The target is a protein annotated as a phosphatidylinositol kinase from a Planctomycetota bacterium, and the sequence shown may be just one domain of it. Its site combines a largely hydrophobic helical patch with neighboring loops and strands, edged by charged residues. The binder is a 92-residue minibinder. Every structure and every effect on binding described here is computed, not measured.

Target sequence: MRRGRVLRRDREAGILEETTMGFRFTYTDDYLRDPTMPAISLTLPKRPGPYLATKLFPCFIALLAEGALAEIQCRTLRLDERDYFGRVLATCGGDVIGSLRVEALP

Starting binder: SLYSWRDAENEEDVKEYLEFRAEKLKKTTDEEEAEYIAEAILQALDYAIEFGIITKEKALERLEALVKSSDPNEPKSKFLEMVLAYIKKIKQ

Structure prediction before any mutation:
């Protein structure tokens, strides 16, 4: 099953995982204990335990390129445009310093 | 024009991205898409504020204009809820 490390301001916030029923996101205990770090989304407040969904959480879909750039990325990387999680893992973890990113995990 | 807010380098890029999202919001009748649009707008503004591309005051100005332009006869309830919560957060 595919998974990624979610970072906020280059600090690990949690793990995002593909599951048989959809997707799971879990904050790390260290991130939960740090009151200076915000939730990664208003819809995913900081609390212990997993968030479960049948579709990828919108805050990660919002990271994706759209239009011509998305078409070029998917063609070049041989990605299915509708595989949003595959696109997140392939394109949203690089050297871009941002408020939210996802690094693919083995 | 921008296809991702992660490419924004200046205030005009942010403005252009928000206009793109506002146009998509006007055309959608799907609350799930409206939620996605809200996430994209808020991520763009949060990034822009964090990296000094725009001020909190400018971000508030743009969000409040977006709320005022919302059609009361076709409310996007999830979108509005998320935007109003963010406005309250950054005013603190």
């Amino acid at each position: 099953m595919r998974r990624g490390r979610v970072l906020r301001r280059d600090r690990e916030a949690g793990i995002l995982e593909e599951t048989t029923m959809g997707f799971r996101f879990t904050y790390t205990d260290d991130y939960l204990r740090d009151p200076t770090m915000p939730a990664i989304s208003l819809t995913l407040p900081k609390r212990p335990g997993p968030y479960l969904a049948t579709k990828l959480f919108p805050c990660f879909i919002a990271l994706l390129a759209e239009g011509a750039l998305a078409e070029i990325q998917c063609r070049t990387l041989r990605l299915d445009e509708r595989d949003y999680f595959g696109r997140v893992l392939a394109t949203c973890g690089g050297d871009v310093i941002g408020s939210l990113r996802v690094e693919a995990l083995p | 024009s921008l296809y991702s807010w992660r490419d924004a380098e200046n205030e005009e890029d942010v403005k252009e991205y928000l206009e793109f999202r506002a146009e998509k919001l006007k055309k959608t009748t799907d609350e799930e898409e409206a939620e996605y649009i809200a996430e994209a707008i808020l991520q763009a503004l949060d990034y822009a504020i964090e990296f000094g591309i725009i001020t909190k005051e400018k971000a508030l100005e743009r969000l409040e204009a977006l709320v005022k332009s919302s059609d009361p006869n076709e409310p996007k309830s999830k979108f509005l809820e998320m935007v109003l919560a963010y406005i309250k957060k950054i005013k603190q």

The target's helical patch includes P58, C59, I61 and A62. Around it lie loops bearing P38 to T43, L64 to G67 and V96 to S99, along with the basic residues R8, R9 and K55. The binder approaches mainly with helix 2, flanked by its N-terminal loop and helices 1 and 4. Each step edits the reference, meaning the best design so far, and is compared with it. Edits are always to the binder.

## Step 1: A40L and E50Q

In helix 2, A40 grazes the target's A62, while E50 forms salt bridges with the target's R8 and R9. What happens when the alanine grows and the glutamate loses its charge?

Result: Predicted affinity decreases sharply, and both edits are dropped. The variant cannot be placed reliably on the target. Leucine may crowd the helical patch, and glutamine cannot form salt bridges, but the two effects are not separated here.

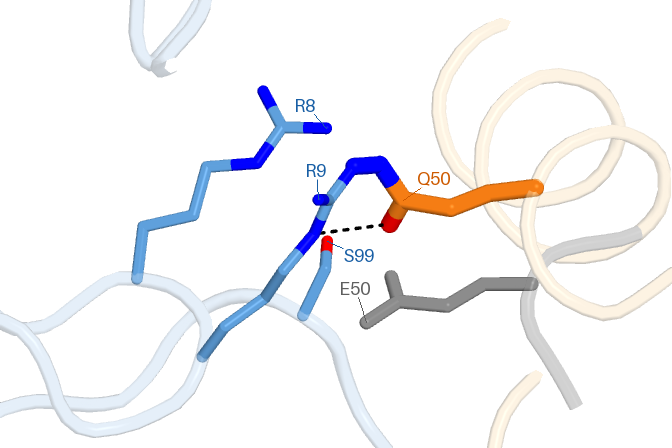
E50Q near the target's R8, R9 and S99, with the old side chain gray, the new one orange and target residues blue. Only one of the repeated predictions is pictured each time, with dashes for its possible hydrogen bonds; the text follows the consensus of the predictions, so the two can differ.

## Step 2: R21K

R21, in helix 1, makes a salt bridge with the target's E66. How does lysine compare?

Result: The edit is predicted to be neutral, and the reference keeps arginine. K21 makes the same salt bridge, suggesting that either positive side chain can serve.

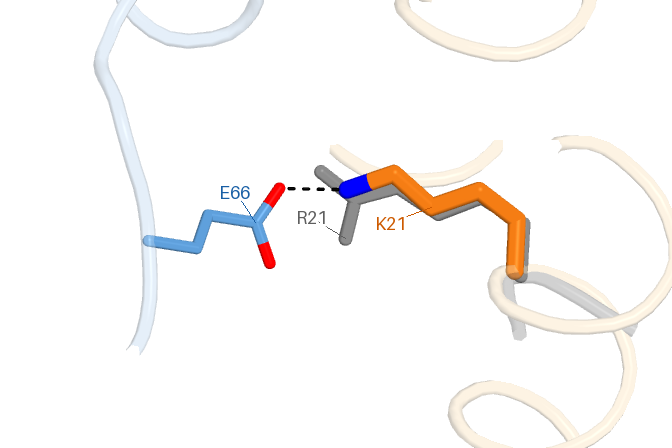
R21K beside the target's E66.

## Step 3: R6L and E39F

R6, in the N-terminal loop, rests against the target's V96. E39, in helix 2, hydrogen-bonds to the target's S41 and T43 and lies against its P58 and C59. What if both become hydrophobic?

Result: The pair is computed to be strongly unfavorable and is discarded. No dependable binding mode emerges. Phenylalanine cannot reproduce the glutamate's hydrogen bonds, a plausible cause, although R6L may also contribute.

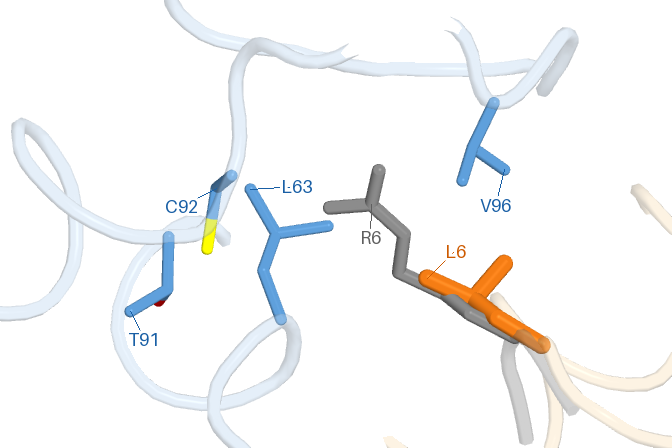
R6L near the target's L63, T91, C92 and V96, with the variant laid onto the earlier design's pose.

## Step 4: E39L and Q43Y

One helical turn beyond E39 and its bonds to the target's S41 and T43, the binder's Q43 hydrogen-bonds to the backbone of the target's C59. How do leucine and tyrosine fare in these places?

Result: This variant comes out far behind in the prediction, so the reference stands. Its position on the target is uncertain. Leucine offers no polar group, and tyrosine has a different reach and shape from glutamine, so either could disrupt the hydrogen bonding.

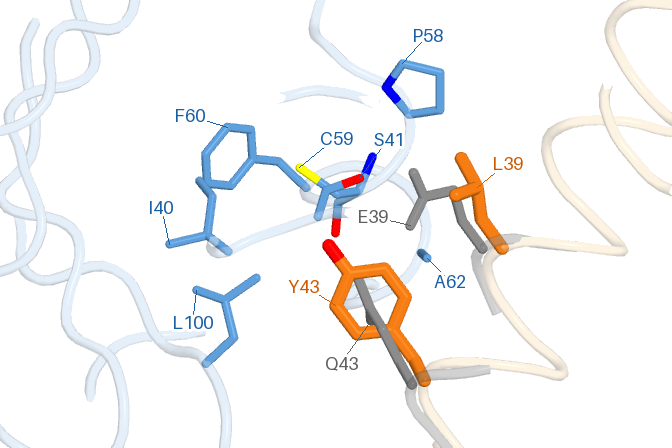
Q43Y and E39L, laid onto the earlier design's pose, near the target's S41, P58, C59, A62 and L100.

## Step 5: Y3Q and Q43W

The binder's Y3 lies against the target's E66 and G67 and shares a backbone-to-backbone hydrogen bond with E66. Q43 bonds to the backbone of the target's C59. What follows from removing a ring at one position and adding one at the other?

Result: A large decrease in affinity is predicted, and neither edit is kept. No reliable complex is obtained. Glutamine could retain the backbone bond at position 3 but offers less surface, while tryptophan may not fit where Q43 sits.

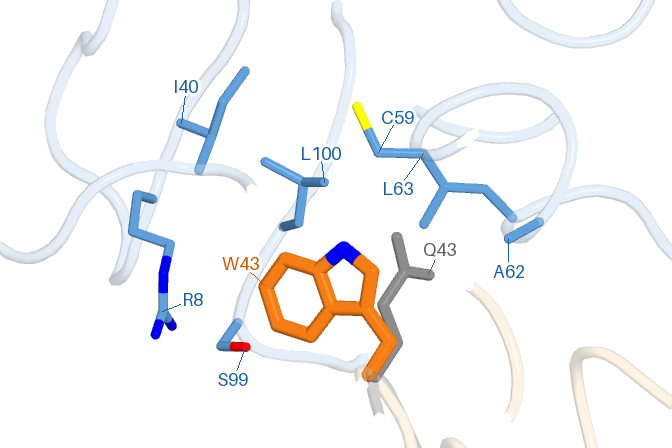
Q43W among the target's C59, A62, L63, S99 and L100.

## Step 6: A40R

A40 makes only glancing contact with the target's A62, not far from the acidic E66. What does a long, positive side chain do here?

Result: The edit is predicted to be deleterious and is not carried forward. R40 does make contacts: it bonds to the backbone of the target's A62 and L64, leans on A62 and E66, and forms a salt bridge with E66. Meanwhile, the binder's Y3 loses its packing against E66. Fitting in a large side chain may cost more than the new bonds repay.

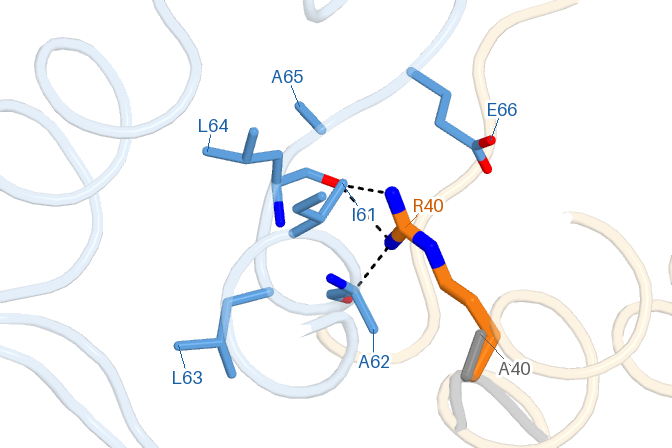
A40R beside the target's A62, L64 and E66.

## Step 7: K78Q

K78, in helix 4, only brushes the target's T43. Does replacing it with an uncharged glutamine matter?

Result: Predicted affinity is essentially unchanged, and lysine stays. Q78 has no persistent contact with the target, so this position appears to be peripheral.

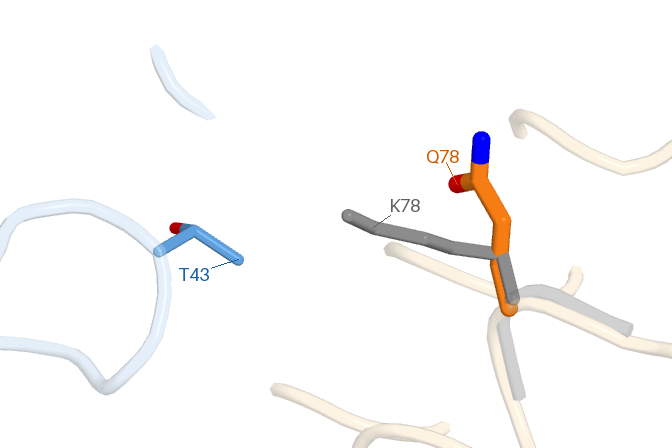
K78Q near the target's T43.

## Step 8: Y86R

Further along helix 4, Y86 has a marginal contact with the target's L42. How does arginine behave in its place?

Result: Predicted affinity increases, and Y86R enters the reference. R86 lies against the target's P38 and hydrogen-bonds to the backbone of its A39. A flexible hydrogen-bond donor probably suits this loop's carbonyls better than a rigid ring does.

Other contacts shift too. The binder's W5 meets the target's G98, R6 bonds to the backbone of I97, and E35 takes over from E39 in bonding to the target's T43. The binder's M82 leaves that threonine, and E50 loses its bridge to the target's R8.

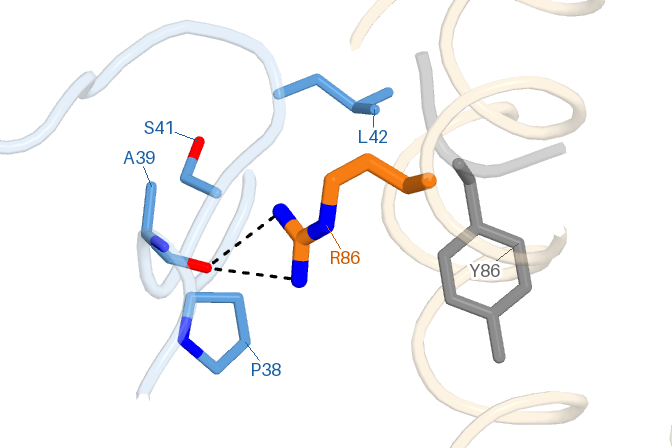
Y86R near the target's P38, A39, S41 and L42, with the old binder laid onto the new pose.

## Step 9: E39Y and A40R

In the new reference, E39 hydrogen-bonds to the target's S41 and the backbone of its L42, and also touches P58 and C59. A40 still grazes the target's A62. What if both neighbors are enlarged?

Result: The combination is computed to be highly unfavorable and is set aside. The binder finds no well-defined placement. Tyrosine probably cannot match the carboxylate's bonding, and arginine may crowd the helical patch.

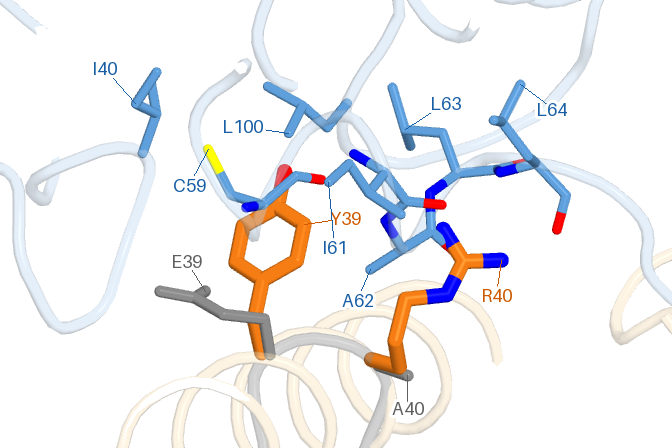
E39Y and A40R, laid onto the earlier design's pose, near the target's C59, I61, A62, L63 and L64.

## Step 10: E39Y and F79T

E39 bonds to the target's S41 and L42, while F79, in helix 4, skims the target's L42 and T43. How does tyrosine at 39 fare alongside a smaller residue at 79?

Result: Again the variant falls far behind in the prediction, with no trustworthy placement, and is dropped. Losing the glutamate is the common thread with the previous step, though removing phenylalanine could also loosen the binder's own helix packing.

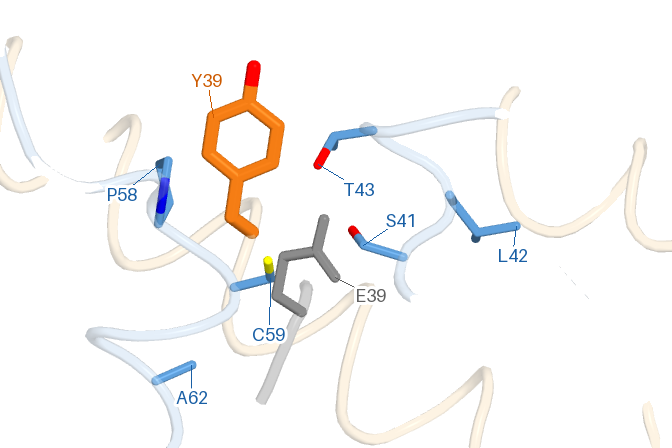
E39Y among the target's S41, L42, T43, P58 and C59.

## Step 11: E39I and M82V

E39 spans the target's S41 loop and P58 helix, and M82, in helix 4, rests on the target's L42. What do two branched hydrophobic residues do here?

Result: Predicted affinity drops steeply, leaving the reference as it is. The complex is too uncertain to show new contacts. Isoleucine lacks the glutamate's hydrogen-bond acceptors, and valine may be too short to reach the target's L42.

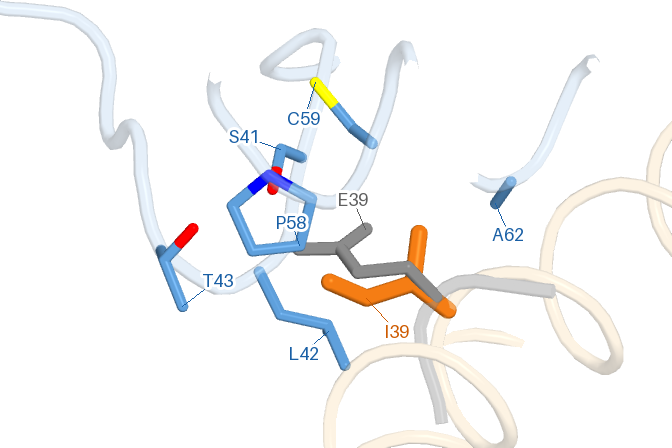
E39I near the target's S41, L42, P58 and C59.

## Step 12: A40R with R86 in place

A40 remains in light contact with the target's A62. How does A40R alone fare now that the reference carries R86?

Result: It is predicted to be strongly deleterious, more so than in step 6, and alanine stays. This time no reliable placement is found, which is consistent with limited room at position 40. A40R alone could therefore account for step 9.

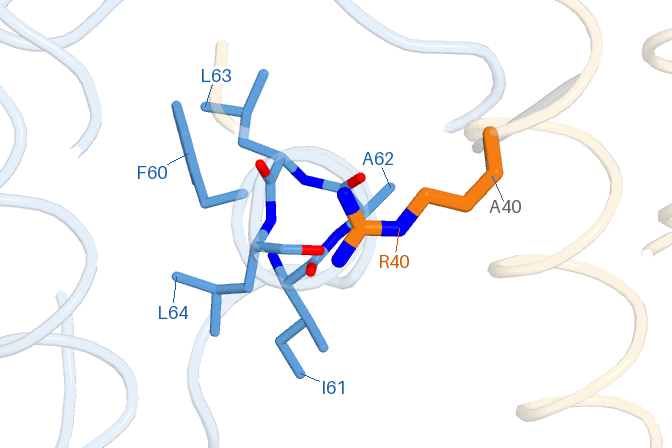
A40R, laid onto the earlier design's pose, near the target's I61, A62, L63 and L64.

## Step 13: Q43S and V83Y

The binder's Q43 bonds to the backbone of the target's C59 and touches its L63. V83, in helix 4, sits against the target's L42. What if the first shrinks and the second grows?

Result: These edits are computed to be very unfavorable and are not retained. The binding mode becomes uncertain. Serine may fall short of the target's backbone, or tyrosine may overfill the space beside the target's L42.

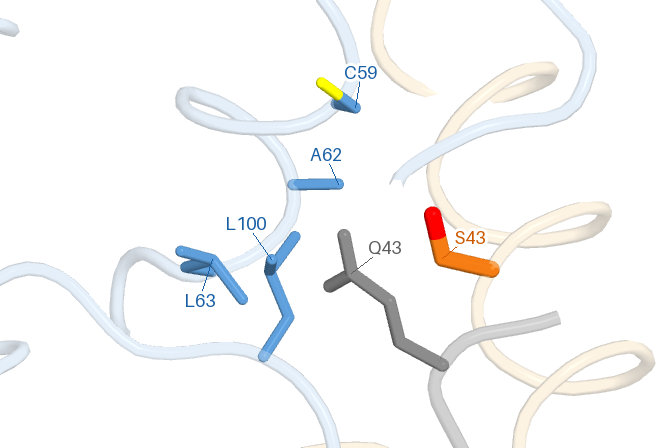
Q43S near the target's C59, A62, L63 and L100.

## Step 14: E35L and D46E

In helix 2, E35 hydrogen-bonds to the target's T43 and lies against that residue and P58. D46 forms salt bridges with the target's R8 and R9 and bonds to its S99. What happens when one acid becomes hydrophobic and the other lengthens?

Result: The pair comes out ahead in the prediction and joins the reference. L35 keeps the contacts with the target's T43 and P58, without the hydrogen bond. E46 bridges only to R8, and the binder's E50 regains its own bridge to that arginine.

The binder's R6 now meets the target's C92, and A40 settles against A62, while the W5 contact with G98 and the R6 bond to I97 disappear. Leucine may suit the nonpolar faces of threonine and proline, but neither edit can be credited alone.

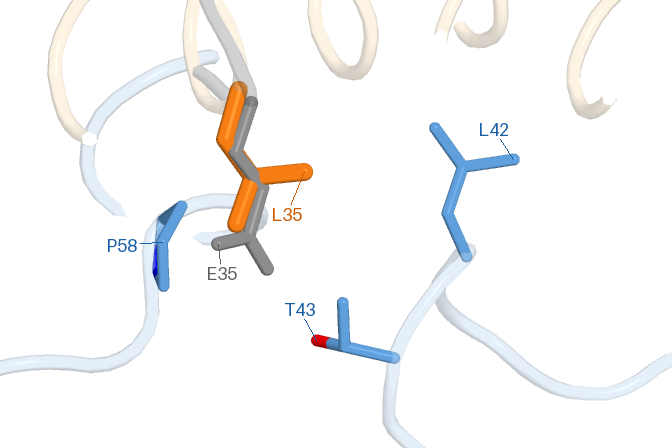
E35L beside the target's L42, T43 and P58.

## Step 15: Y47N and M82W

Y47, in helix 2, lies against the target's G98, and M82 contacts the target's L42. What comes of a smaller polar residue at 47 and a large aromatic one at 82?

Result: Together they are predicted to be beneficial, and both are carried forward. N47 hydrogen-bonds to the backbone of the target's S99, and W82 rests on its L42. The binder's Y3 also gains packing against the target's E66, G67 and L69. An amide may suit the exposed loop backbone, and tryptophan may cover the leucine more fully, but their shares are unknown.

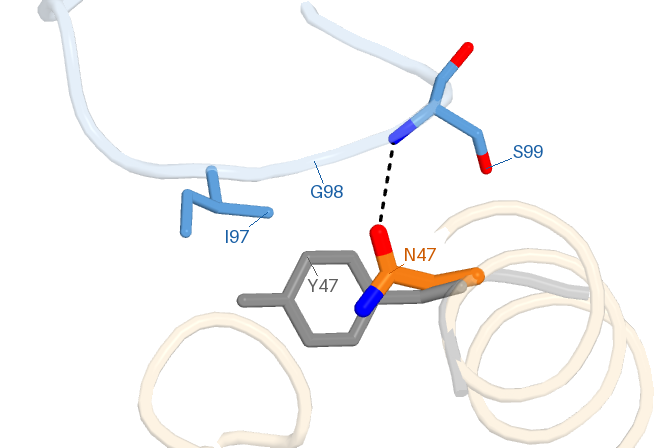
Y47N beside the target's I97, G98 and S99.

## Step 16: A40R and Q43N

A40 now sits against the target's A62. Q43 bonds to the backbone of the target's C59 and touches its L100. What if arginine at 40 is paired with a shorter amide at 43?

Result: Predicted affinity decreases greatly, and the reference is unchanged. No convincing complex is modelled. Asparagine may not reach the target's C59, but the earlier results suggest that A40R could be responsible by itself.

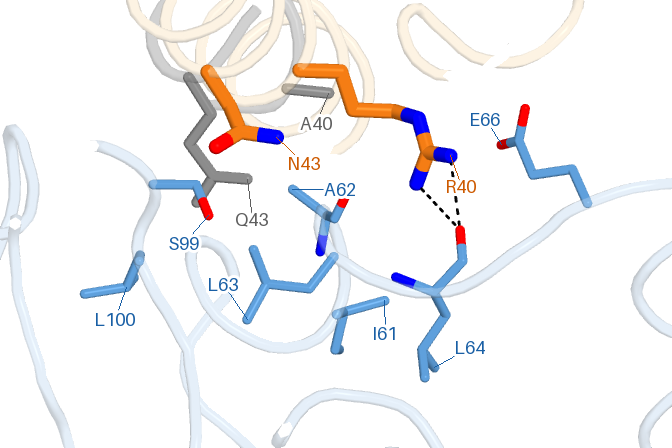
A40R and Q43N near the target's A62, L63, L64, E66 and L100.

## What the predictions favor

The best design is the one from step 15, carrying E35L, D46E, Y47N, M82W and Y86R. It comes out far ahead of the starting binder in the prediction, with a confidently modelled interface.

Final binder: SLYSWRDAENEEDVKEYLEFRAEKLKKTTDEEEALYIAEAILQALENAIEFGIITKEKALERLEALVKSSDPNEPKSKFLEWVLARIKKIKQ

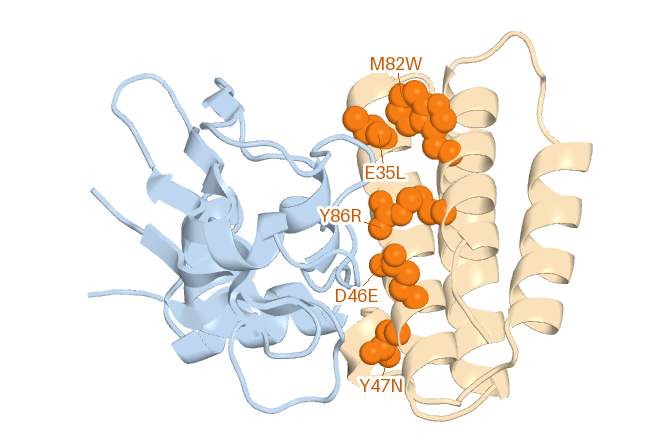
The final complex, with the target pale blue, the binder pale orange and side chains that differ from the start as orange spheres.

The predictions favor a helix 2 centered on E39, A40 and Q43. Glutamate bonds to the target's S41 and L42, alanine fits against A62, and glutamine reaches the backbone of C59. Every variant altering one of these loses predicted affinity, although only A40R is tested alone.

Around that center, the favored binder has leucine at 35 against the target's T43 and P58, and asparagine at 47 for the backbone of S99. Its hydrophobic L42, W82 and V83 gather around the target's L42. Arginine at 86, the only edit individually predicted to help, ends up bonding to the backbone of the target's A39 and S41.

At the edges, the binder's acidic E46 and E50 face the target's R8 and R9, and E32 faces K55. Arginine or lysine at 21 pairs with the target's E66, where the binder's Y3 also rests. The predictions argue against bulk at 40 and, less directly, against hydrophobic or aromatic residues at 39 and a change of side-chain size at 43.